Student: The target is an Arf-GAP domain-containing protein from Bilateria, possibly just one domain of it: MAASAKRKQEEKHLKLLREMSSLPPNRKCFDCDQRGPTYTDMTVGSFVCTSCSGILRGLNPPHRVKSISMTTFTQQEIEFLQKHGNEVSINYRIPSDKHF

The starting binder is an antibody Fv: VH: EVKLHQSGAELVNPGASVKISCKAPGYSFSLYKMEWVKQRPGHGLEWIGEIDLWDGLINYNEKFKDKATFTADTSSNTAYMQLSSLTSDDSAVYYCAKDDFLYWGQGTTVTVSS VL: DIELTQSPSSMYASLGERVTITCKASQDISFNLNWFQQKPGKSPKTLIYHTDNLMDGVPSRFSGSGSGQDYSLIISSLEFEDMGIYYCLQFFRFPPTFGGGTKLELK

A model of the two together, with the target as the first chain:
Amino acid sequence: MAASAKRKQEEKHLKLLREMSSLPPNRKCFDCDQRGPTYTDMTVGSFVCTSCSGILRGLNPPHRVKSISMTTFTQQEIEFLQKHGNEVSINYRIPSDKHF
Amino acid sequence: EVKLHQSGAELVNPGASVKISCKAPGYSFSLYKMEWVKQRPGHGLEWIGEIDLWDGLINYNEKFKDKATFTADTSSNTAYMQLSSLTSDDSAVYYCAKDDFLYWGQGTTVTVSS
Amino acid sequence: DIELTQSPSSMYASLGERVTITCKASQDISFNLNWFQQKPGKSPKTLIYHTDNLMDGVPSRFSGSGSGQDYSLIISSLEFEDMGIYYCLQFFRFPPTFGGGTKLELK
Repeated sequence: MAASAKRKQEEKHLKLLREMSSLPPNRKCFDCDQRGPTYTDMTVGSFVCTSCSGILRGLNPPHRVKSISMTTFTQQEIEFLQKHGNEVSINYRIPSDKHF
Repeated sequence: EVKLHQSGAELVNPGASVKISCKAPGYSFSLYKMEWVKQRPGHGLEWIGEIDLWDGLINYNEKFKDKATFTADTSSNTAYMQLSSLTSDDSAVYYCAKDDFLYWGQGTTVTVSS
Repeated sequence: DIELTQSPSSMYASLGERVTITCKASQDISFNLNWFQQKPGKSPKTLIYHTDNLMDGVPSRFSGSGSGQDYSLIISSLEFEDMGIYYCLQFFRFPPTFGGGTKLELK
């Protein structure tokens, strides 16, 4: 992919992520309700704050967390987040001991 | 690339107020909070507080709640910090920062004359 | 407030030397630690975020590690341009707090 086309795709994905995180259910961290999530939890499709992303990263098994602004997302990852989000992640969480 | 541009250096009298601006790039990444930090030689760095550029929600460090006042102009993607009742202890370099402190402004030096 | 204690507060090192700077938190900060560099008269420049993630454009000789309360910044082979002051920063709990800094000087 040419460098200019790659930058355009990254800008498109970042714009979509901003739009998703602006939706009311996604404006607050999934786990602690802090406003302005900065990470995604790619294990469950949620939007979380940096503080909770560290906790999720340390779980056993760990969740896969990605910085919204600092990492690149694949089209599949964007689509996964579009189908989930903090409200639409059906049953909000996996009802296991790992999610408390 | 994120570049934060702060207003210029200020030389001010004790008891006065100063207002520092911090402008983020024109593209709309203002989903994140703008952080404010004070740096003095011998005192390190101190978090003053933050303002959410999207909805204006503010969170002050208790230490600075009577010193600093945050505002924002979301249409211009600009945050402001006003420092009031200035004393020599307020002489410092003030930074804005964004995206969990990943990107920093160039700093604004405030000098309170003695 | 969470206190960050950096060690050493200053050090001298030779070109090509391996440098390790530590940051100890007063409580578990669960990977929520950044490292930034500040050169005299310049604004801070973030090197590493979230313990061990290198910012774009930062040389691969920089690395980070740690968990819980104990974190480290490592420069595998010191270069001339690495002189300056290094700070750690936590933002796990409000208020965000900073280490006291480590001044790195050429021997």

How does it sit?

Tutor: Every structure and outcome here is computed, and none is measured. Numbering runs sequentially along each chain. The light-chain loops cover target Thr50 to Arg57, where light-chain Asp52 forms a salt bridge with Arg57. Both chains meet target Met70, and heavy-chain loops reach Arg18, Arg35, Thr38 and Thr50.

Student: Heavy-chain Tyr32 grazes target Ser69. How does p.Tyr32His affect the predicted favourability of binding?

Tutor: It goes up, so this design becomes the parent. The pose shifts: His32 brushes target Leu14 and Arg18, and heavy-chain Leu31 gains Leu14, Lys15 and a backbone hydrogen bond to Arg18, although the Arg35 salt bridge is lost. The smaller ring may let the loop settle against that helix.

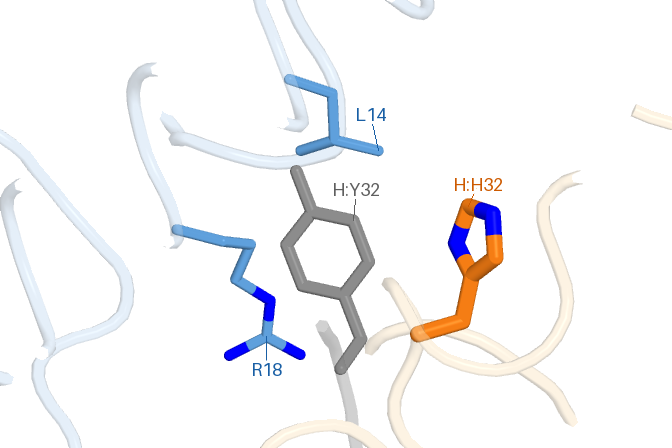
Heavy-chain p.Tyr32His near target Leu14 and Arg18, with the old binder laid onto the new pose (old side chain gray, new orange, target residues blue). Each close-up shows one of several predicted models, with close polar atoms joined by dashes; some don't hold up in repeat predictions, and the text doesn't count them.

Student: Light-chain Asn32 hydrogen-bonds to the backbone of target Thr50 and Ser51. Would p.Asn32Asp be expected to bind less well than the parent?

Tutor: Yes, less well. Asp32 keeps the Ser51 bond but loses the one to Thr50. Partly burying a charge there is probably costly.

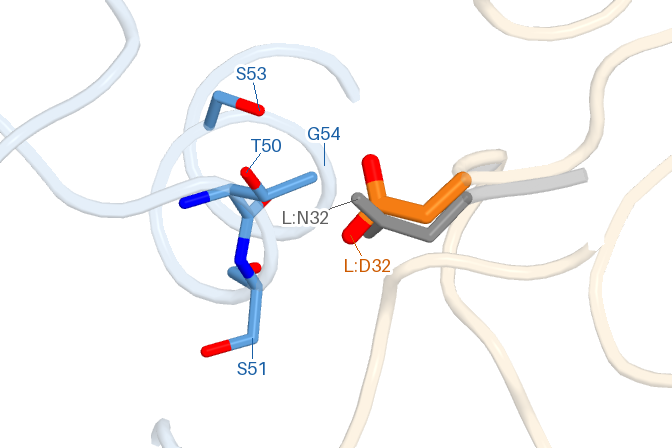
Light-chain p.Asn32Asp beside target Thr50, Ser51, Ser53 and Gly54.

Student: Heavy-chain Asp52 pairs with target Arg18, heavy-chain Asp99 meets Ser69, and light-chain Phe31 covers Gly54, Arg57 and Gly58. Do heavy-chain p.Asp52Gln and p.Asp99Ser with light-chain p.Phe31Asp improve predicted affinity?

Tutor: No, it drops sharply, and no reliable pose emerges. Removing a salt bridge or an aromatic surface could each hurt, but the swaps cannot be separated.

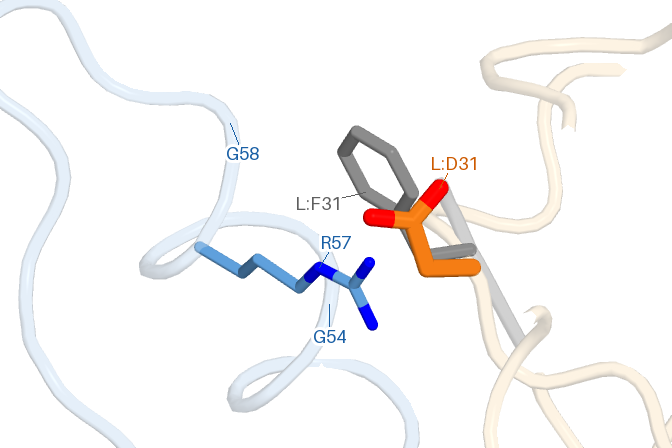
Light-chain p.Phe31Asp, laid onto the parent's pose, near target Gly54, Arg57 and Gly58.

Student: Light-chain Tyr49, in the framework, rests on target Met70. What does p.Tyr49Phe do to modelled binding?

Tutor: It is essentially unaffected, and the parent stays. Phe49 keeps Met70 and adds Thr71, suggesting the hydroxyl is dispensable.

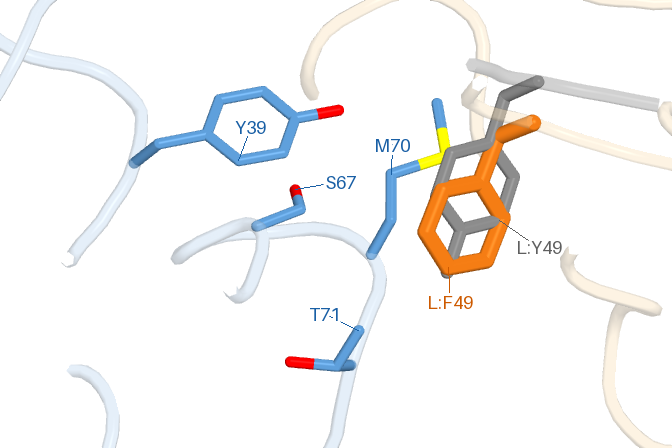
Light-chain p.Tyr49Phe with target Tyr39, Ser67, Met70 and Thr71.

Student: Back to light-chain Asn32, bonded to the target backbone at Thr50 and Ser51. Is p.Asn32His predicted to bind less well?

Tutor: Yes. His32 hydrogen-bonds to target Tyr39, Ser53 and the Thr50 backbone, but the pose shifts and light-chain His50 loses Ser53. The ring may compete with that neighbour.

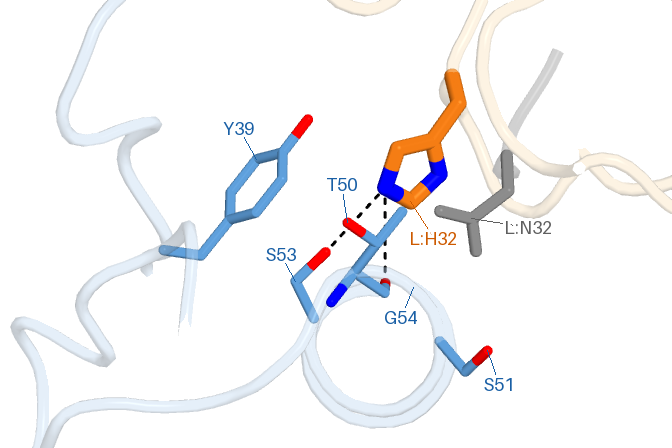
Light-chain p.Asn32His among target Tyr39, Thr50, Ser51 and Ser53.

Student: Take that same asparagine, heavy-chain Asp99 on target Ser69, and light-chain Asp52 paired with Arg57. Does computed affinity improve with heavy-chain p.Asp99Gln plus light-chain p.Asn32Leu and p.Asp52Asn?

Tutor: Yes, and all three enter the new parent. Gln99 hydrogen-bonds to the Ser69 backbone, Leu32 lies against Thr50 and Gly54, and Asn52 holds Arg57 by a hydrogen bond. Heavy-chain Asp100 and light-chain His50 both gain bonds to target Tyr39, though His50 gives up Ser53. No single swap can take the credit.

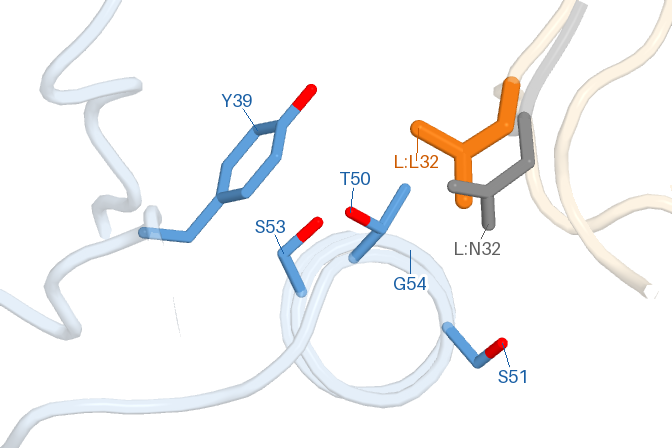
Light-chain p.Asn32Leu near target Tyr39, Thr50, Ser51 and Gly54.

Student: Light-chain Met55 has no consistent target contact in this parent. How does predicted binding respond to p.Met55Glu?

Tutor: It hardly changes, so the swap is left behind. Glu55 finds no steady partner either, which probably explains it.

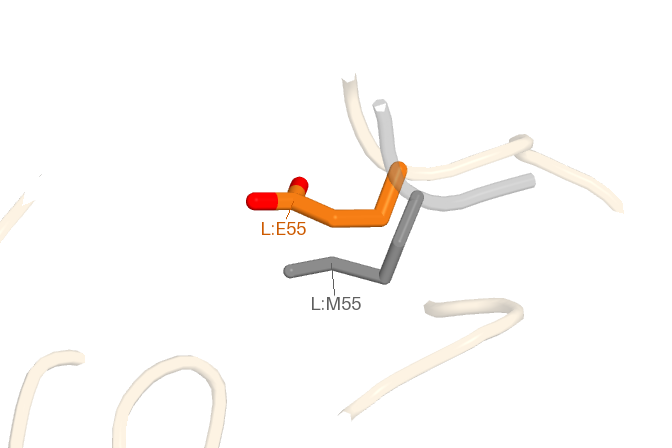
Light-chain p.Met55Glu, with no target residue close enough to draw.

Student: Heavy-chain Tyr27 meets target Glu11, heavy-chain Leu31 meets Leu14 and Lys15, and light-chain Asn34 grazes Met70. Would heavy-chain p.Tyr27Phe and p.Leu31Gln with light-chain p.Asn34Ile weaken modelled binding?

Tutor: Yes, greatly. Phe27 only skims Glu11, Gln31 trades Lys15 for Arg18, and Ile34 has no steady contact. A looser fit on the helix may contribute, but no swap is isolated.

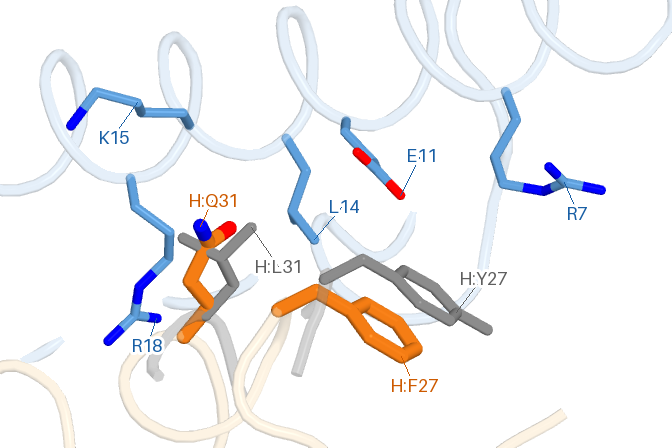
Heavy-chain p.Leu31Gln and p.Tyr27Phe along target Glu11, Leu14, Lys15 and Arg18.

Student: Light-chain Phe92 touches target Ile55 and Ser51, bonding to the latter through its backbone, and light-chain Arg93 brushes Phe100. Do p.Phe92Tyr and p.Arg93Gln there, with heavy-chain p.Tyr27Phe beside Glu11, raise predicted affinity?

Tutor: No, it falls steeply. Phe27 keeps Glu11, but Tyr92 loses Ile55 and the backbone bond, Gln93 loses its contact, and light-chain Asn52 releases Arg57. This design shares p.Tyr27Phe with the previous one, which makes that swap suspect without proving anything.

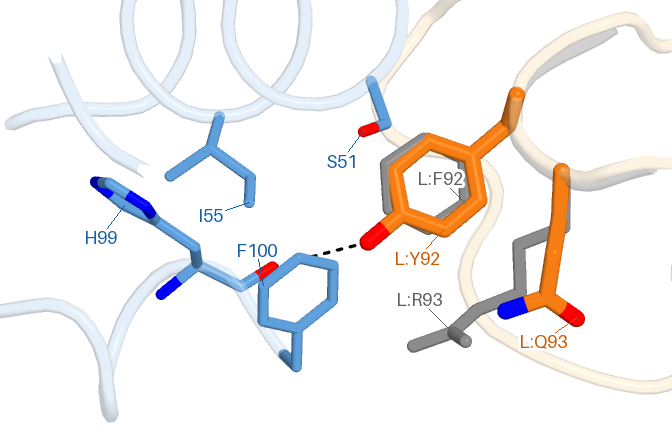
Light-chain p.Phe92Tyr and p.Arg93Gln near target Ser51, Ile55 and Phe100.

Student: Heavy-chain Leu102 leans on target Met70. How does p.Leu102Gly affect the computed favourability of binding?

Tutor: It goes up, giving a new parent. Gly102 scarcely reaches Met70, so the contacts don't explain the gain. Glycine might relieve crowding or free the loop's backbone.

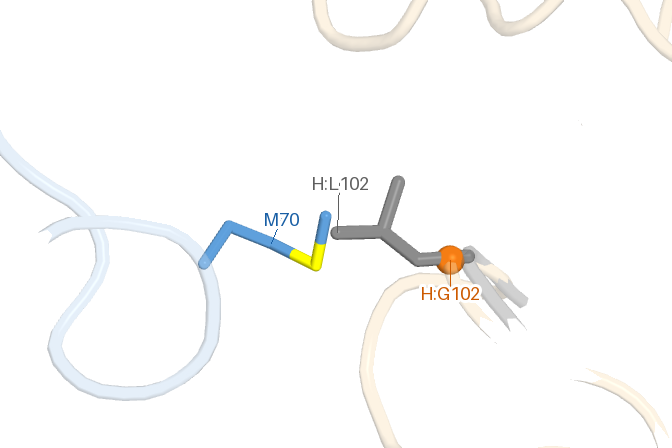
Heavy-chain p.Leu102Gly beside target Met70.

Student: Heavy-chain Lys33 lightly touches target Gly36 and Thr38. Would p.Lys33Thr be expected to bind less well?

Tutor: Yes, far less well. Thr33 has no steady target contact, but losing such faint contacts hardly accounts for so large a drop.

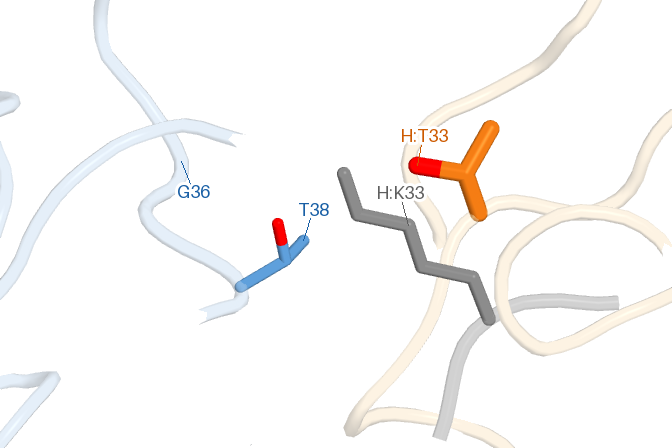
Heavy-chain p.Lys33Thr near target Gly36 and Thr38.

Student: Light-chain Leu32 nestles against target Thr50, Ser51 and Gly54. Does p.Leu32Gln improve predicted affinity?

Tutor: No, it drops, even though Gln32 hydrogen-bonds to Tyr39, Thr50 and Ser53. Those bonds may not repay the cost of stripping water from a polar group. With aspartate and histidine also losing to asparagine, this spot seems to favour nonpolar packing over added polar interactions.

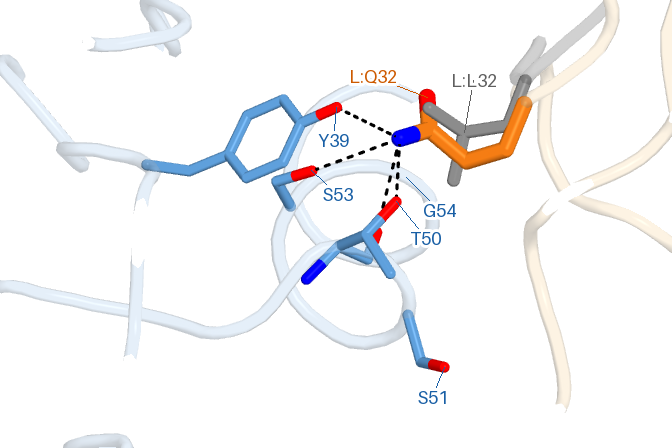
Light-chain p.Leu32Gln among target Tyr39, Thr50, Ser53 and Gly54.

Student: Heavy-chain Gln99 hydrogen-bonds to target Thr38 and Ser69, heavy-chain Asp100 to Tyr39 and Ser67, and light-chain Asn52 to Arg57. What happens to modelled binding with heavy-chain p.Gln99Glu and p.Asp100Glu plus light-chain p.Asn52Asp?

Tutor: It stays about level, and the parent stands. Glu99 loses its bonds, Glu100 keeps both, and Asp52 restores the Arg57 salt bridge. Gains and losses may cancel.

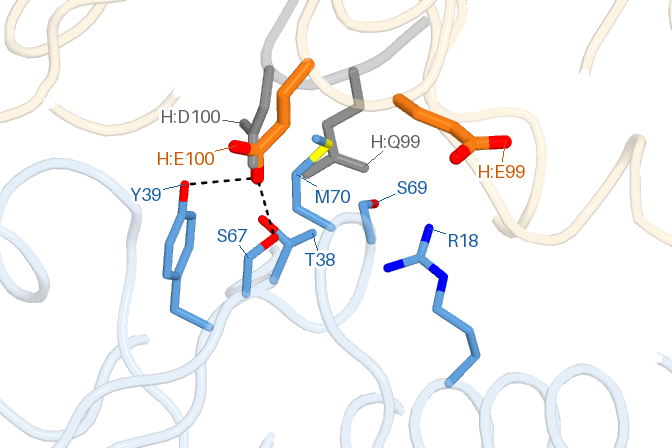
Heavy-chain p.Asp100Glu and p.Gln99Glu near target Thr38, Tyr39, Ser67 and Ser69.

Student: Light-chain Ser30 sits on target Gly54, light-chain Phe91 on Thr50, and heavy-chain Lys33 near Gly36 and Thr38. Are light-chain p.Ser30Leu and p.Phe91Ile with heavy-chain p.Lys33Thr predicted to weaken binding?

Tutor: Yes, severely, with no dependable pose. Since p.Lys33Thr alone does great harm, this says little about the other two.

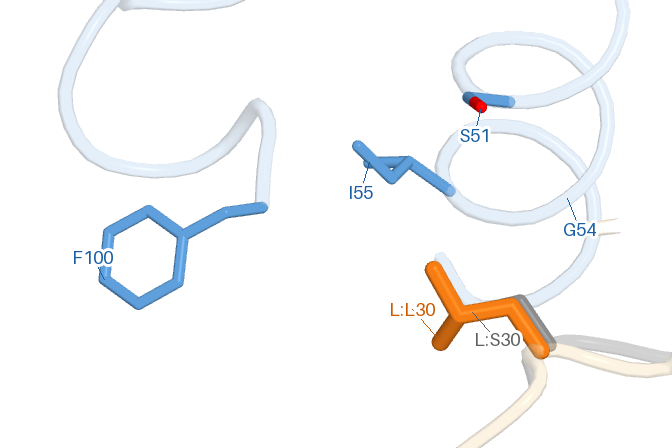
Light-chain p.Ser30Leu near target Ser51, Gly54, Ile55 and Phe100.

Student: Heavy-chain Tyr27 lies against target Arg7 and Glu11. Does p.Tyr27Met improve computed affinity?

Tutor: No, it is steady, so tyrosine remains. Met27 only grazes Glu11, and two light-chain hydrogen bonds to Arg57 disappear. An aromatic ring seems unnecessary at this position.

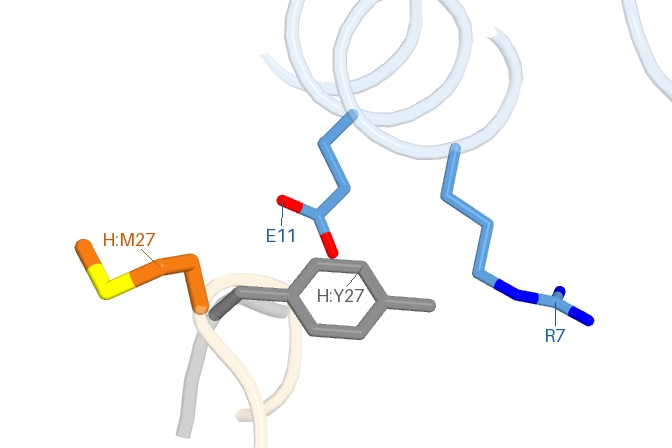
Heavy-chain p.Tyr27Met beside target Arg7 and Glu11.

Student: Light-chain Ser30 touches target Gly54. How does p.Ser30Ala affect predicted binding?

Tutor: It is little affected, and serine stays. Ala30 meets Gly54 too, so the hydroxyl probably adds little.

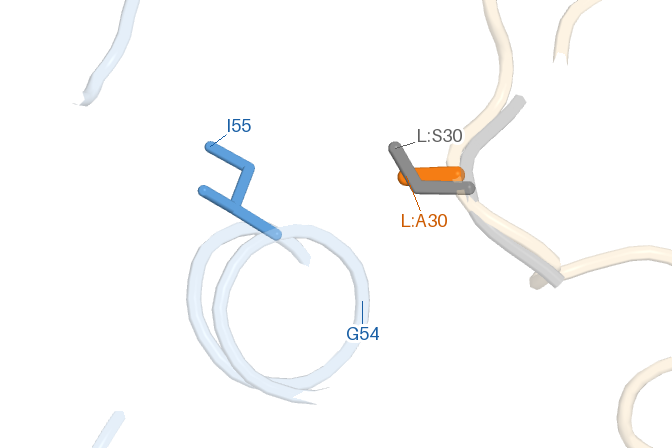
Light-chain p.Ser30Ala beside target Gly54 and Ile55.

Student: Heavy-chain Lys33 skims target Gly36 and Thr38. Would p.Lys33Gly be expected to bind less well?

Tutor: Yes, by a wide margin. Gly33 makes no steady contact, heavy-chain Asp52 loses its Arg18 salt bridge, and contacts with Glu11 and Arg57 go too. Given the threonine result, lysine's length or charge may help organise the surrounding loops.

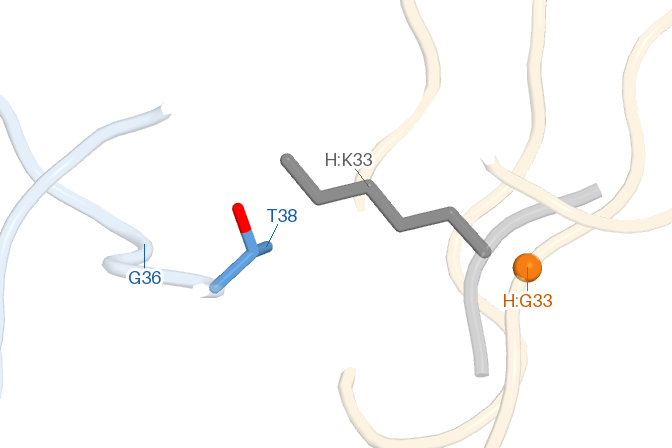
Heavy-chain p.Lys33Gly near target Gly36 and Thr38.

Student: Heavy-chain Gln99 bonds to target Thr38 and Ser69. Does p.Gln99Glu on its own improve predicted affinity?

Tutor: No, it drops. Glu99 merely brushes Ser69 and Met70, suggesting this site prefers a neutral amide that can donate hydrogen bonds. In the earlier design containing it, one or both companion swaps presumably compensate.

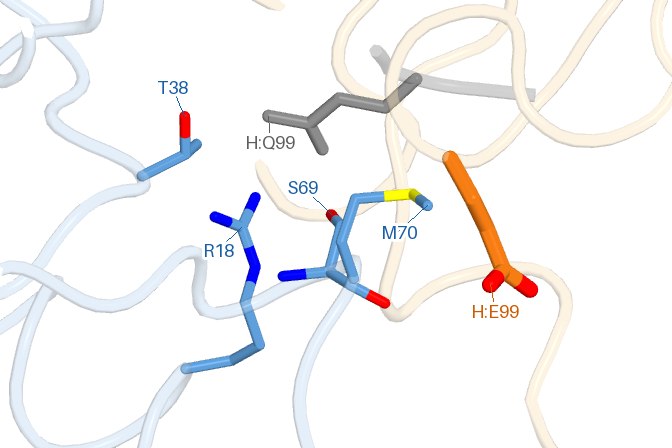
Heavy-chain p.Gln99Glu near target Thr38, Ser69 and Met70.

Student: Which design comes out best?

Tutor: The one carrying heavy-chain p.Tyr32His, p.Asp99Gln and p.Leu102Gly with light-chain p.Asn32Leu and p.Asp52Asn. It is predicted to bind far better than the start, with moderate confidence in the interface: VH: EVKLHQSGAELVNPGASVKISCKAPGYSFSLHKMEWVKQRPGHGLEWIGEIDLWDGLINYNEKFKDKATFTADTSSNTAYMQLSSLTSDDSAVYYCAKQDFGYWGQGTTVTVSS VL: DIELTQSPSSMYASLGERVTITCKASQDISFLLNWFQQKPGKSPKTLIYHTNNLMDGVPSRFSGSGSGQDYSLIISSLEFEDMGIYYCLQFFRFPPTFGGGTKLELK

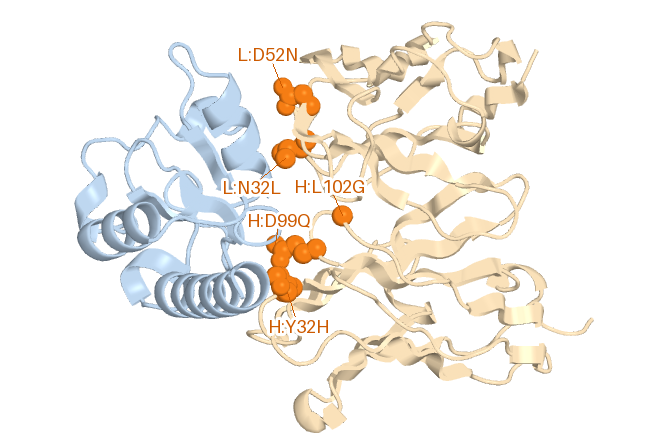
The final complex, with the target pale blue, the binder pale orange and side chains that differ from the start as orange spheres.

Student: What does this target want from a binder?

Tutor: Along the target helix around Leu14 and Arg18, the predictions favour nonpolar heavy-chain Leu31, compact His32 and acidic Asp52, with Trp54 also lying on Arg18. In the middle, they favour a neutral amide at heavy-chain 99 for target Thr38 and Ser69, an acid at 100 for Tyr39 and Ser67, and glycine at 102.

Across target Thr50 to Gly58, they favour light-chain Leu32 alongside the retained Phe31, Phe91 and Phe92, with His50 bonding to Tyr39 and a polar residue at 52 meeting Arg57. Light-chain 30, 49 and 55 tolerate the single swaps tried.

They argue against trading light-chain Leu32 for extra hydrogen bonds, adding a charge at heavy-chain 99 alone, or shortening heavy-chain Lys33, however slight its contacts look.